Researcher: What surface does this antibody Fv cover on its target, a DUF1569 domain-containing protein from Acinetobacter?

Modeller: It covers a patch of helices and the loops beside them. All the structures and binding changes here are computed predictions, not experimental observations.

Researcher: The target sequence is: MQDMTSIQNLAQFKQFLMAQQGKTAQTLHWTLAQICEHCAQTILCSMQGYPTLKPLWFRHSIGALILKIFLFRGKMSHNLQAPLVGAKPIEINAQSAIDVLLQSIAQFQSYQGMLQPHFIFGQMSHADYDRYFTLHLKDHFSEVQFCN

The starting Fv is: VH: EVQLQESGPSLVKPSQTLSLTCSVTGDSVTSDYWSWIRKFPGNKLEYMGYIDYDGDTYYHPSLKSRISITRDTSKNQYYLQLNSVTTEDTATYYCASDDDGVWGAGTTVTVSS VL: DIVLTQSPATLSVTPGDSVSLSCRASQSVLKRLHWYQQKSHESPRLLIKYGDVLNSGIPSRFSGSGSGTDFTLSINSVETEDFGMYFCQQDVFVPYTFGGGTKLEIK

Here is the predicted structure of the unmutated complex.
């Protein structure tokens, strides 16, 4: 059963994802592995830095507004086929891809260092990143159907 | 099976433009990330850049002011141009399919007056 | 830039030995770490992709492991055709980078 409406944070998404281990998946555009790696890359960059940032004026104005709208609505819609710069399709099995994503979530949850600015939204707190990543994951996983 | 073959001059004078051609067979030049990689004397490898299936390019920052990667879909070829070469550009140049990990045989280019 | 540090620089072995080659990344590359073999006067040959996936046509004595920053290429029972250079490469974030290589040579 794929019901993500009750998921409000990364800890809850992590539990949902662990429940899907061992299942097969059908997807609309990207494979499950591609979705998992893209999401893992997005999370990793909050700790290591994004390769290319929008201009500072954009991140402090239009980007910050867009983030506020997403967080206020508790729902996000974006281009689900827009990779980060340099990302390519991955050919690892779906289980390894889920594990990579789970590891990136765990690393973020325990991270105590300086968070890097998001390439669109600019500087975010750990709590705002957690909420943003949850919305970002739910949007990408809306194209995924896990099967028993 | 994809195969790549580099062609172009083996000797280029300083300040001139190095132009190389990669001929692709077994796949379309519009279906992959097609790259140029060079190996310097001393075995150091440098990823120079790519052209993707949409024709968008990425260039290594140190080369961005003088590199151009283009393609010709009717000939199934893609090209490297490197402007204003110096002796430090002496290397073996490879074209490669990034998705398949298949490289051409390589072509050695010496930059010397 | 993501720096890939390979060790050892040179590894001298007798055919039949089993060996491990190390590649360490300066920051996480997730599982986007690939291993190439290059013999004298040949182009590089892809052995292992995505850390641990054996490329088509590569003998099963080759294997890879690792994720994040620490990766290992293992060769079980080295054969005479295995001598040459081994490079790791990351393609998670631009600029894509290569390690300095490990030379596998006969003792």
């Amino acid at each position: 059963m794929q019901d993500m409406t009750s998921i409000q944070n990364l800890a809850q998404f992590k539990q949902f994802l662990m429940a899907q281990q061992g299942k097969t998946a059908q997807t609309l555009h990207w494979t499950l592995a591609q979705i998992c790696e893209h999401c893992a890359q997005t999370i990793l960059c909050s700790m290591q830095g994004y390769p290319t940032l929008k201009p500072l004026w954009f991140r402090h104005s239009i980007g910050a507004l867009i983030l506020k709208i997403f967080l206020f609505r508790g729902k996000m819609s974006h281009n689900l086929q827009a990779p980060l710069v340099g990302a390519k399709p991955i050919e690892i099995n779906a289980q390894s891809a889920i594990d990579v994503l789970l590891q990136s979530i765990a690393q973020f949850q325990s991270y105590q260092g300086m968070l890097q600015p998001h390439f669109i939204f600019g500087q975010m707190s750990h709590a705002d990143y957690d909420r943003y990543f949850t919305l970002h994951l739910k949007d990408h996983f809306s194209e995924v159907q896990f099967c028993n | 099976e994809v195969q790549l073959q580099e062609s172009g001059p083996s000797l280029v004078k300083p300040s001139q433009t190095l132009s190389l051609t990669c001929s692709v067979t077994g796949d379309s030049v519009t279906s992959d990330y097609w790259s140029w990689i060079r190996k310097f004397p001393g075995n150091k490898l440098e990823y120079m850049g790519y052209i993707d299936y949409d024709g968008d390019t990425y260039y290594h920052p140190s080369l961005k002011s003088r590199i151009s990667i283009t393609r010709d879909t009717s000939k199934n070829q893609y090209y490297l141009q490197l402007n204003s070469v110096t002796t430090e550009d002496t290397a073996t140049y490879y074209c490669a399919s990034d998705d398949d990990g298949v490289w051409g045989a390589g072509t050695t280019v010496t930059v010397s007056s | 830039d993501i720096v890939l540090t390979q060790s050892p620089a040179t590894l001298s072995v007798t055919p039949g030995d089993s060996v491990s080659l190390s590649c360490r990344a300066s920051q996480s590359v997730l599982k986007r770490l690939h291993w190439y073999q290059q013999k004298s006067h040949e182009s590089p040959r892809l052995l292992i992709k995505y850390g641990d996936v054996l490329n088509s046509g590569i003998p099963s004595r080759f294997s890879g492991s690792g994720s994040g920053t620490d990766f290992t290429l293992s060769i079980n029972s080295v054969e005479t055709e295995d001598f040459g250079m081994y490079f790791c490469q990351q393609d998670v974030f631009v600029p894509y980078t290569f390690g300095g290589g490990t030379k596998l040579e006969i003792k």

Numbering runs sequentially along each chain, without an antibody numbering scheme. Does heavy Y33A do anything to binding at all?

Modeller: Yes, it is predicted to weaken it. Heavy Tyr33, in CDR-H1, rests against target Lys88. The variant has no reliable pose, but alanine presumably cannot replace the broad face that a ring offers to lysine's long hydrocarbon stem. Tyr33 stays.

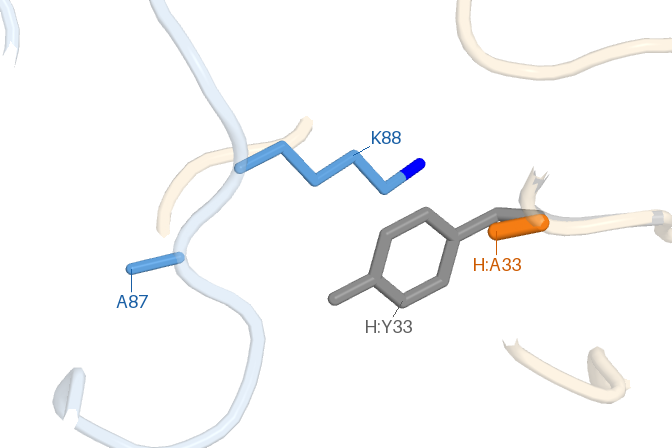
Heavy Y33A overlaid on the parent pose near target Ala87 and Lys88, with the old side chain gray, the new one orange and target residues blue. The close-ups each come from a single predicted structure, whose polar contacts are dashed; only those that persist from model to model count as bonds in the text.

Researcher: Is binding enhanced by the light F93L variant?

Modeller: No, the model has it diminished. Light Phe93, in CDR-L3, lies against target Gln41, Leu44, Cys45 and Pro51, a largely nonpolar patch. The leucine variant cannot be placed with confidence. Leucine is hydrophobic too, so its shorter, branched shape may be the difficulty. The parent sequence is unchanged.

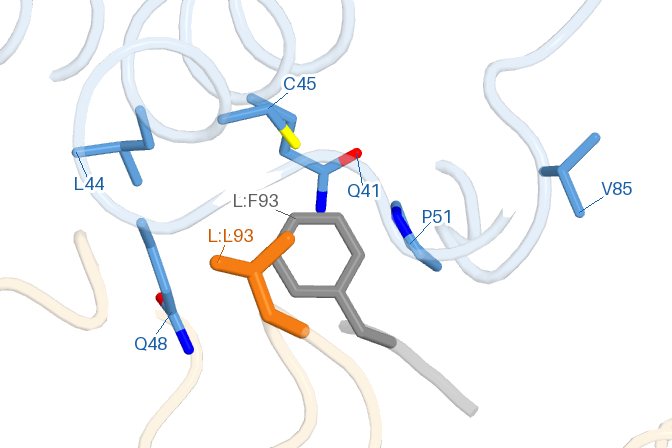
Light F93L with target Gln41, Leu44, Cys45, Gln48, Pro51 and Val85.

Researcher: Does light V92F improve binding?

Modeller: Yes, the prediction is that it does. Light Val92, also in CDR-L3, only grazes target Gln41, whereas phenylalanine packs against it, probably filling space that valine leaves open. Light Phe93 also picks up target Leu84, although light Lys31 loses target Val100. This variant becomes the parent sequence.

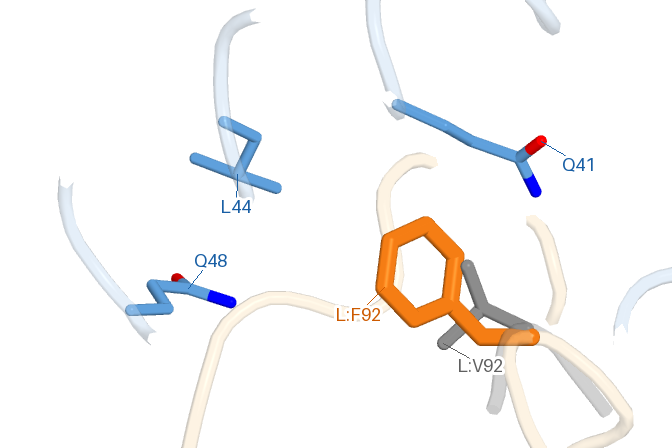
Light V92F with target Gln41, Leu44 and Gln48.

Researcher: With light Y50V, would the binder hold the target more firmly?

Modeller: No, less firmly, by the prediction. Light Tyr50, in CDR-L2, packs against target Ile90 and Ile92 and hydrogen-bonds to the backbone of Glu91. Valine keeps both isoleucine contacts but loses that bond. Two more backbone hydrogen bonds go, between light Ser28 and target Gln48 and between light Arg32 and target Pro89. New packing by light Gln27 and Lys31 apparently does not compensate, so Tyr50 remains.

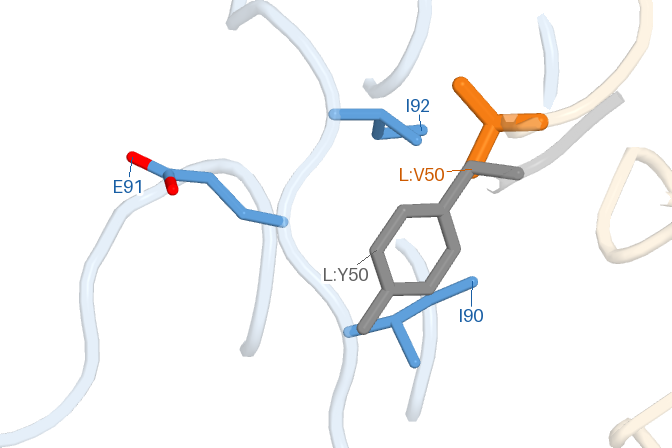
Light Y50V with target Ile90, Glu91 and Ile92.

Researcher: What's light Y96Q likely to do to binding?

Modeller: Likely diminish it greatly. Light Tyr96, in CDR-L3, is another ring lying against target Lys88. No dependable pose emerges with glutamine. I infer that a flexible amide supports the lysine less well than a flat aromatic surface does. The replacement is dropped.

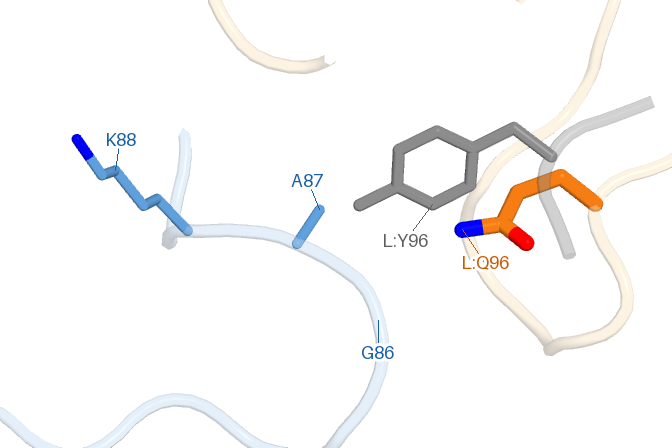
Light Y96Q with target Gly86, Ala87 and Lys88.

Researcher: Do light K49Y, F92R and F93Q together do anything to binding?

Modeller: Yes, they are predicted to weaken it sharply. In the parent sequence, light framework residue Lys49 just brushes target Ile92, light Phe92 packs against Gln41, and light Phe93 meets Cys45, Pro51, Leu84 and Ala87. The variant's pose is uncertain. Swapping two rings for charged and polar groups plausibly spoils the nonpolar packing, but the three effects cannot be separated. None is kept.

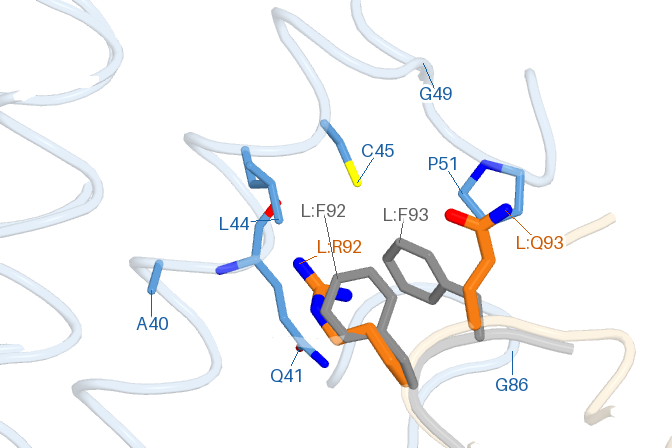
Light F92R and F93Q overlaid on the parent pose near target Gln41, Leu44, Cys45 and Pro51.

Researcher: Is binding enhanced by light V94A?

Modeller: No, computed binding is much diminished. Light Val94, in CDR-L3, touches target Gly86, and their backbones share a hydrogen bond. The alanine variant gives no trustworthy pose. Alanine could make the same backbone bond, so these contacts do not explain so large a loss. The parent sequence stands.

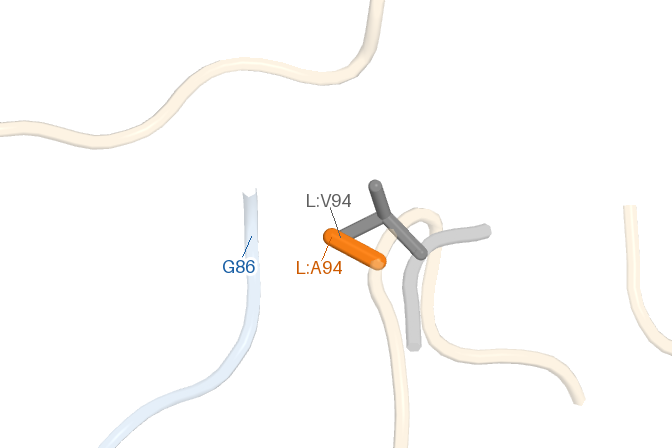
Light V94A with target Gly86.

Researcher: Does light R32P improve binding?

Modeller: No, it makes predicted binding far worse. Light Arg32, in CDR-L1, forms a salt bridge with target Glu37, hydrogen-bonds to the backbones of Lys88 and Pro89, and packs against Ile90. It thus links a target helix to a target loop. The variant has no settled pose, but proline has neither the charge nor the hydrogen-bond donors for that job, and it may distort the CDR. Arg32 is retained.

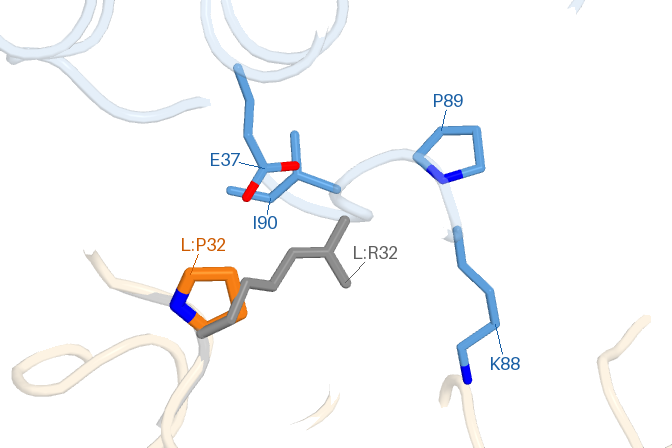
Light R32P overlaid on the parent pose near target Glu37, Lys88, Pro89 and Ile90.

Researcher: Would heavy D98G give a firmer hold on the target?

Modeller: No, the expected hold is weaker. Heavy Asp98, in CDR-H3, makes a salt bridge with target Lys88. The model cannot place the glycine variant reliably. Losing the negative charge is a likely cause, and glycine may also loosen the loop. Asp98 stays.

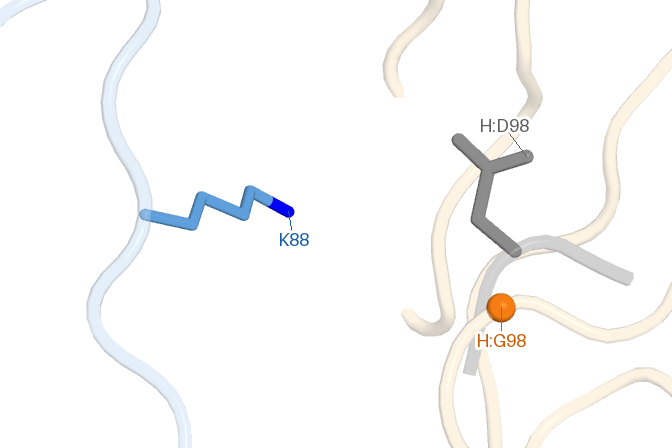
Heavy D98G with target Lys88.

Researcher: What are heavy D99A, light R32Y and light Y96Q likely to do together?

Modeller: Likely diminish binding by a wide margin. Heavy Asp99, in CDR-H3, sits against the like-charged target Glu91, so alanine might relieve some repulsion. But the variant also gives up light Arg32's salt bridge and light Tyr96's ring, and its pose is unresolved. Y96Q is already very costly alone, so this says little about the other two replacements. All are discarded.

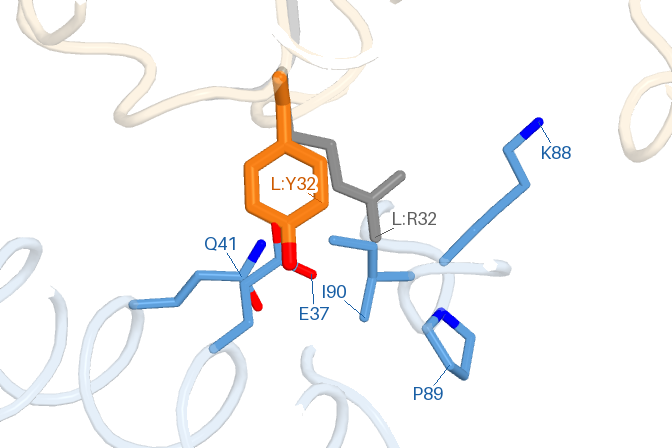
Light R32Y overlaid on the parent pose near target Glu37, Gln41, Lys88, Pro89 and Ile90.

Researcher: Does combining heavy D98E with light R32Y and V94W do anything to binding?

Modeller: Yes, the model predicts a large weakening, and offers no convincing pose. Glutamate keeps the charge that heavy Asp98 presents to target Lys88 but lengthens the reach. Tyrosine cannot reproduce light Arg32's salt bridge to target Glu37, and tryptophan adds bulk where light Val94 meets target Gly86. Any of these could contribute. The parent sequence stays as it is.

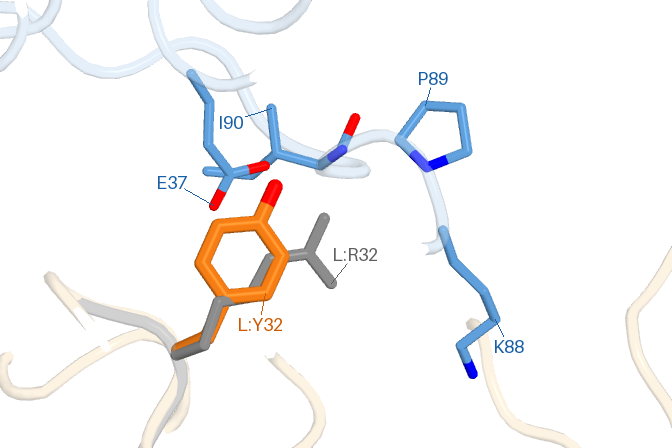
Light R32Y overlaid on the parent pose beside target Glu37, Lys88, Pro89 and Ile90.

Researcher: Is binding enhanced by light V94E?

Modeller: Yes, greatly enhanced in the prediction. Valine's contacts with target Gly86 disappear, and glutamate makes no lasting target contact of its own. Elsewhere, heavy Tyr33 gains a hydrogen bond to the backbone of target Ala87 and packing against Pro89, while heavy Asp98 gains a backbone hydrogen bond with Lys88. Light Arg32 loses its bond to target Pro89, and light Phe93 loses Leu84 and Ala87.

The target loop may be settling closer to the heavy chain, though the contacts do not show why glutamate would cause that. This is the new parent sequence.

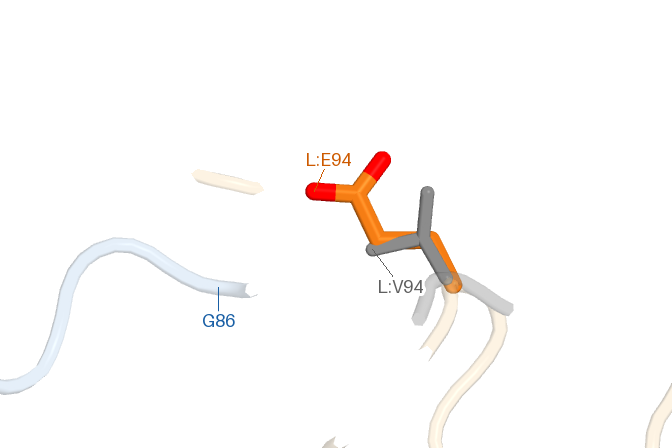
Light V94E with target Gly86.

Researcher: Does light L30I improve binding?

Modeller: No, it makes modelled binding worse. Light Leu30, in CDR-L1, packs against target Ala40, Gln41 and Leu44. Isoleucine trades Gln41 for Val100. Light Phe92 also loses target Leu44, and heavy Tyr33 loses its contacts with Ala87 and Pro89. Branching nearer the backbone may fit poorly among these particular neighbours. The variant is set aside.

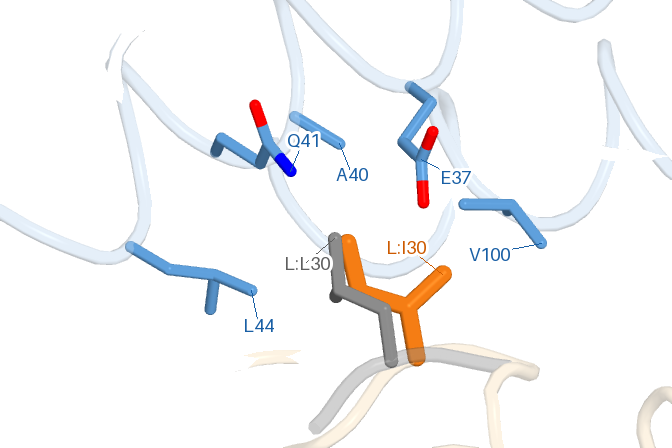
Light L30I with target Glu37, Ala40, Gln41, Leu44 and Val100.

Researcher: With light L30I, F93M and P95Q together, would the binder hold on more firmly?

Modeller: Yes, more firmly, according to the model. Light Ile30 meets target Glu37 and Val100 in place of leucine's Ala40, Gln41 and Leu44. Light Phe93 touches target Cys45 and Pro51 in the parent sequence, while the flexible methionine reaches Gln41, Pro51, Leu84 and Val85. Light position 95, in CDR-L3, has no stable target contact as either proline or glutamine.

Light Lys31 gains target Ser96, light Glu94 gains Val85, and light framework residue Ser67 hydrogen-bonds to Gln103. Heavy Tyr33 and Asp98 lose the contacts that came with V94E. Since L30I alone is unfavorable, the gain probably depends on one or both of its companions, but neither is tested alone. All three are carried forward.

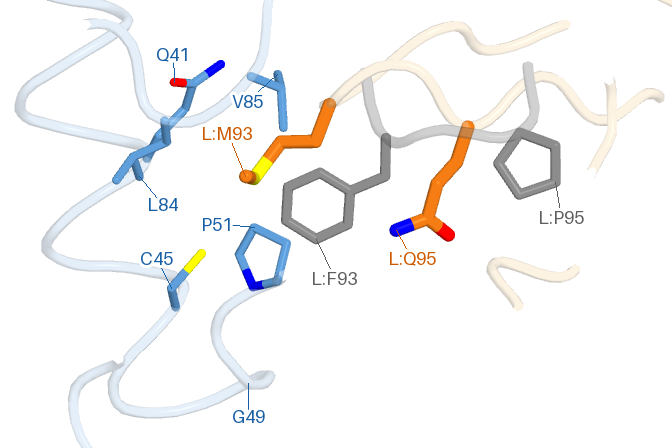
Light F93M and P95Q with target Gln41, Cys45, Gly49, Pro51, Leu84 and Val85.

Researcher: Which design is best overall?

Modeller: That one, with light L30I, V92F, F93M, V94E and P95Q and an unchanged heavy chain. Its modelled interface is confident, and its predicted binding is far better than the starting design's.

Its sequence is: VH: EVQLQESGPSLVKPSQTLSLTCSVTGDSVTSDYWSWIRKFPGNKLEYMGYIDYDGDTYYHPSLKSRISITRDTSKNQYYLQLNSVTTEDTATYYCASDDDGVWGAGTTVTVSS VL: DIVLTQSPATLSVTPGDSVSLSCRASQSVIKRLHWYQQKSHESPRLLIKYGDVLNSGIPSRFSGSGSGTDFTLSINSVETEDFGMYFCQQDFMEQYTFGGGTKLEIK

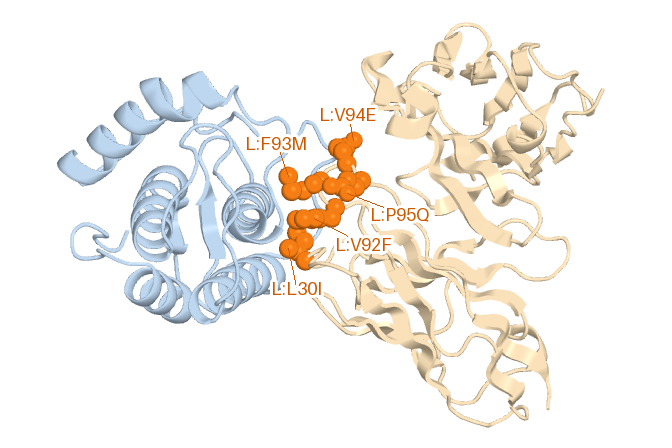
The final complex, with the target pale blue, the binder pale orange and side chains that differ from the start as orange spheres.

Researcher: What does this target want from a binder?

Modeller: The predictions favor surrounding target Lys88 with aromatic rings, at heavy 33 and light 96, and with CDR-H3 acid. Heavy Asp98 supplies the salt bridge initially, and heavy Asp99 does so in the final model. They also favor arginine at light 32, joining target Glu37 to the loop backbone, and tyrosine at light 50 against target Ile90, Glu91 and Ile92.

On the helical side, they prefer phenylalanine at light 92 against target Gln41, with fitted hydrophobic side chains at light 30 and 93. Isoleucine and methionine there are supported only together and alongside light Gln95. Glutamate is strongly favored at light 94, for reasons that remain unclear.

They argue against removing the rings or charge around target Lys88, and against proline at light 32, valine at light 50, leucine at light 93 or alanine at light 94. Making light 92 and 93 both polar also looks risky, though that evidence comes from a combined variant.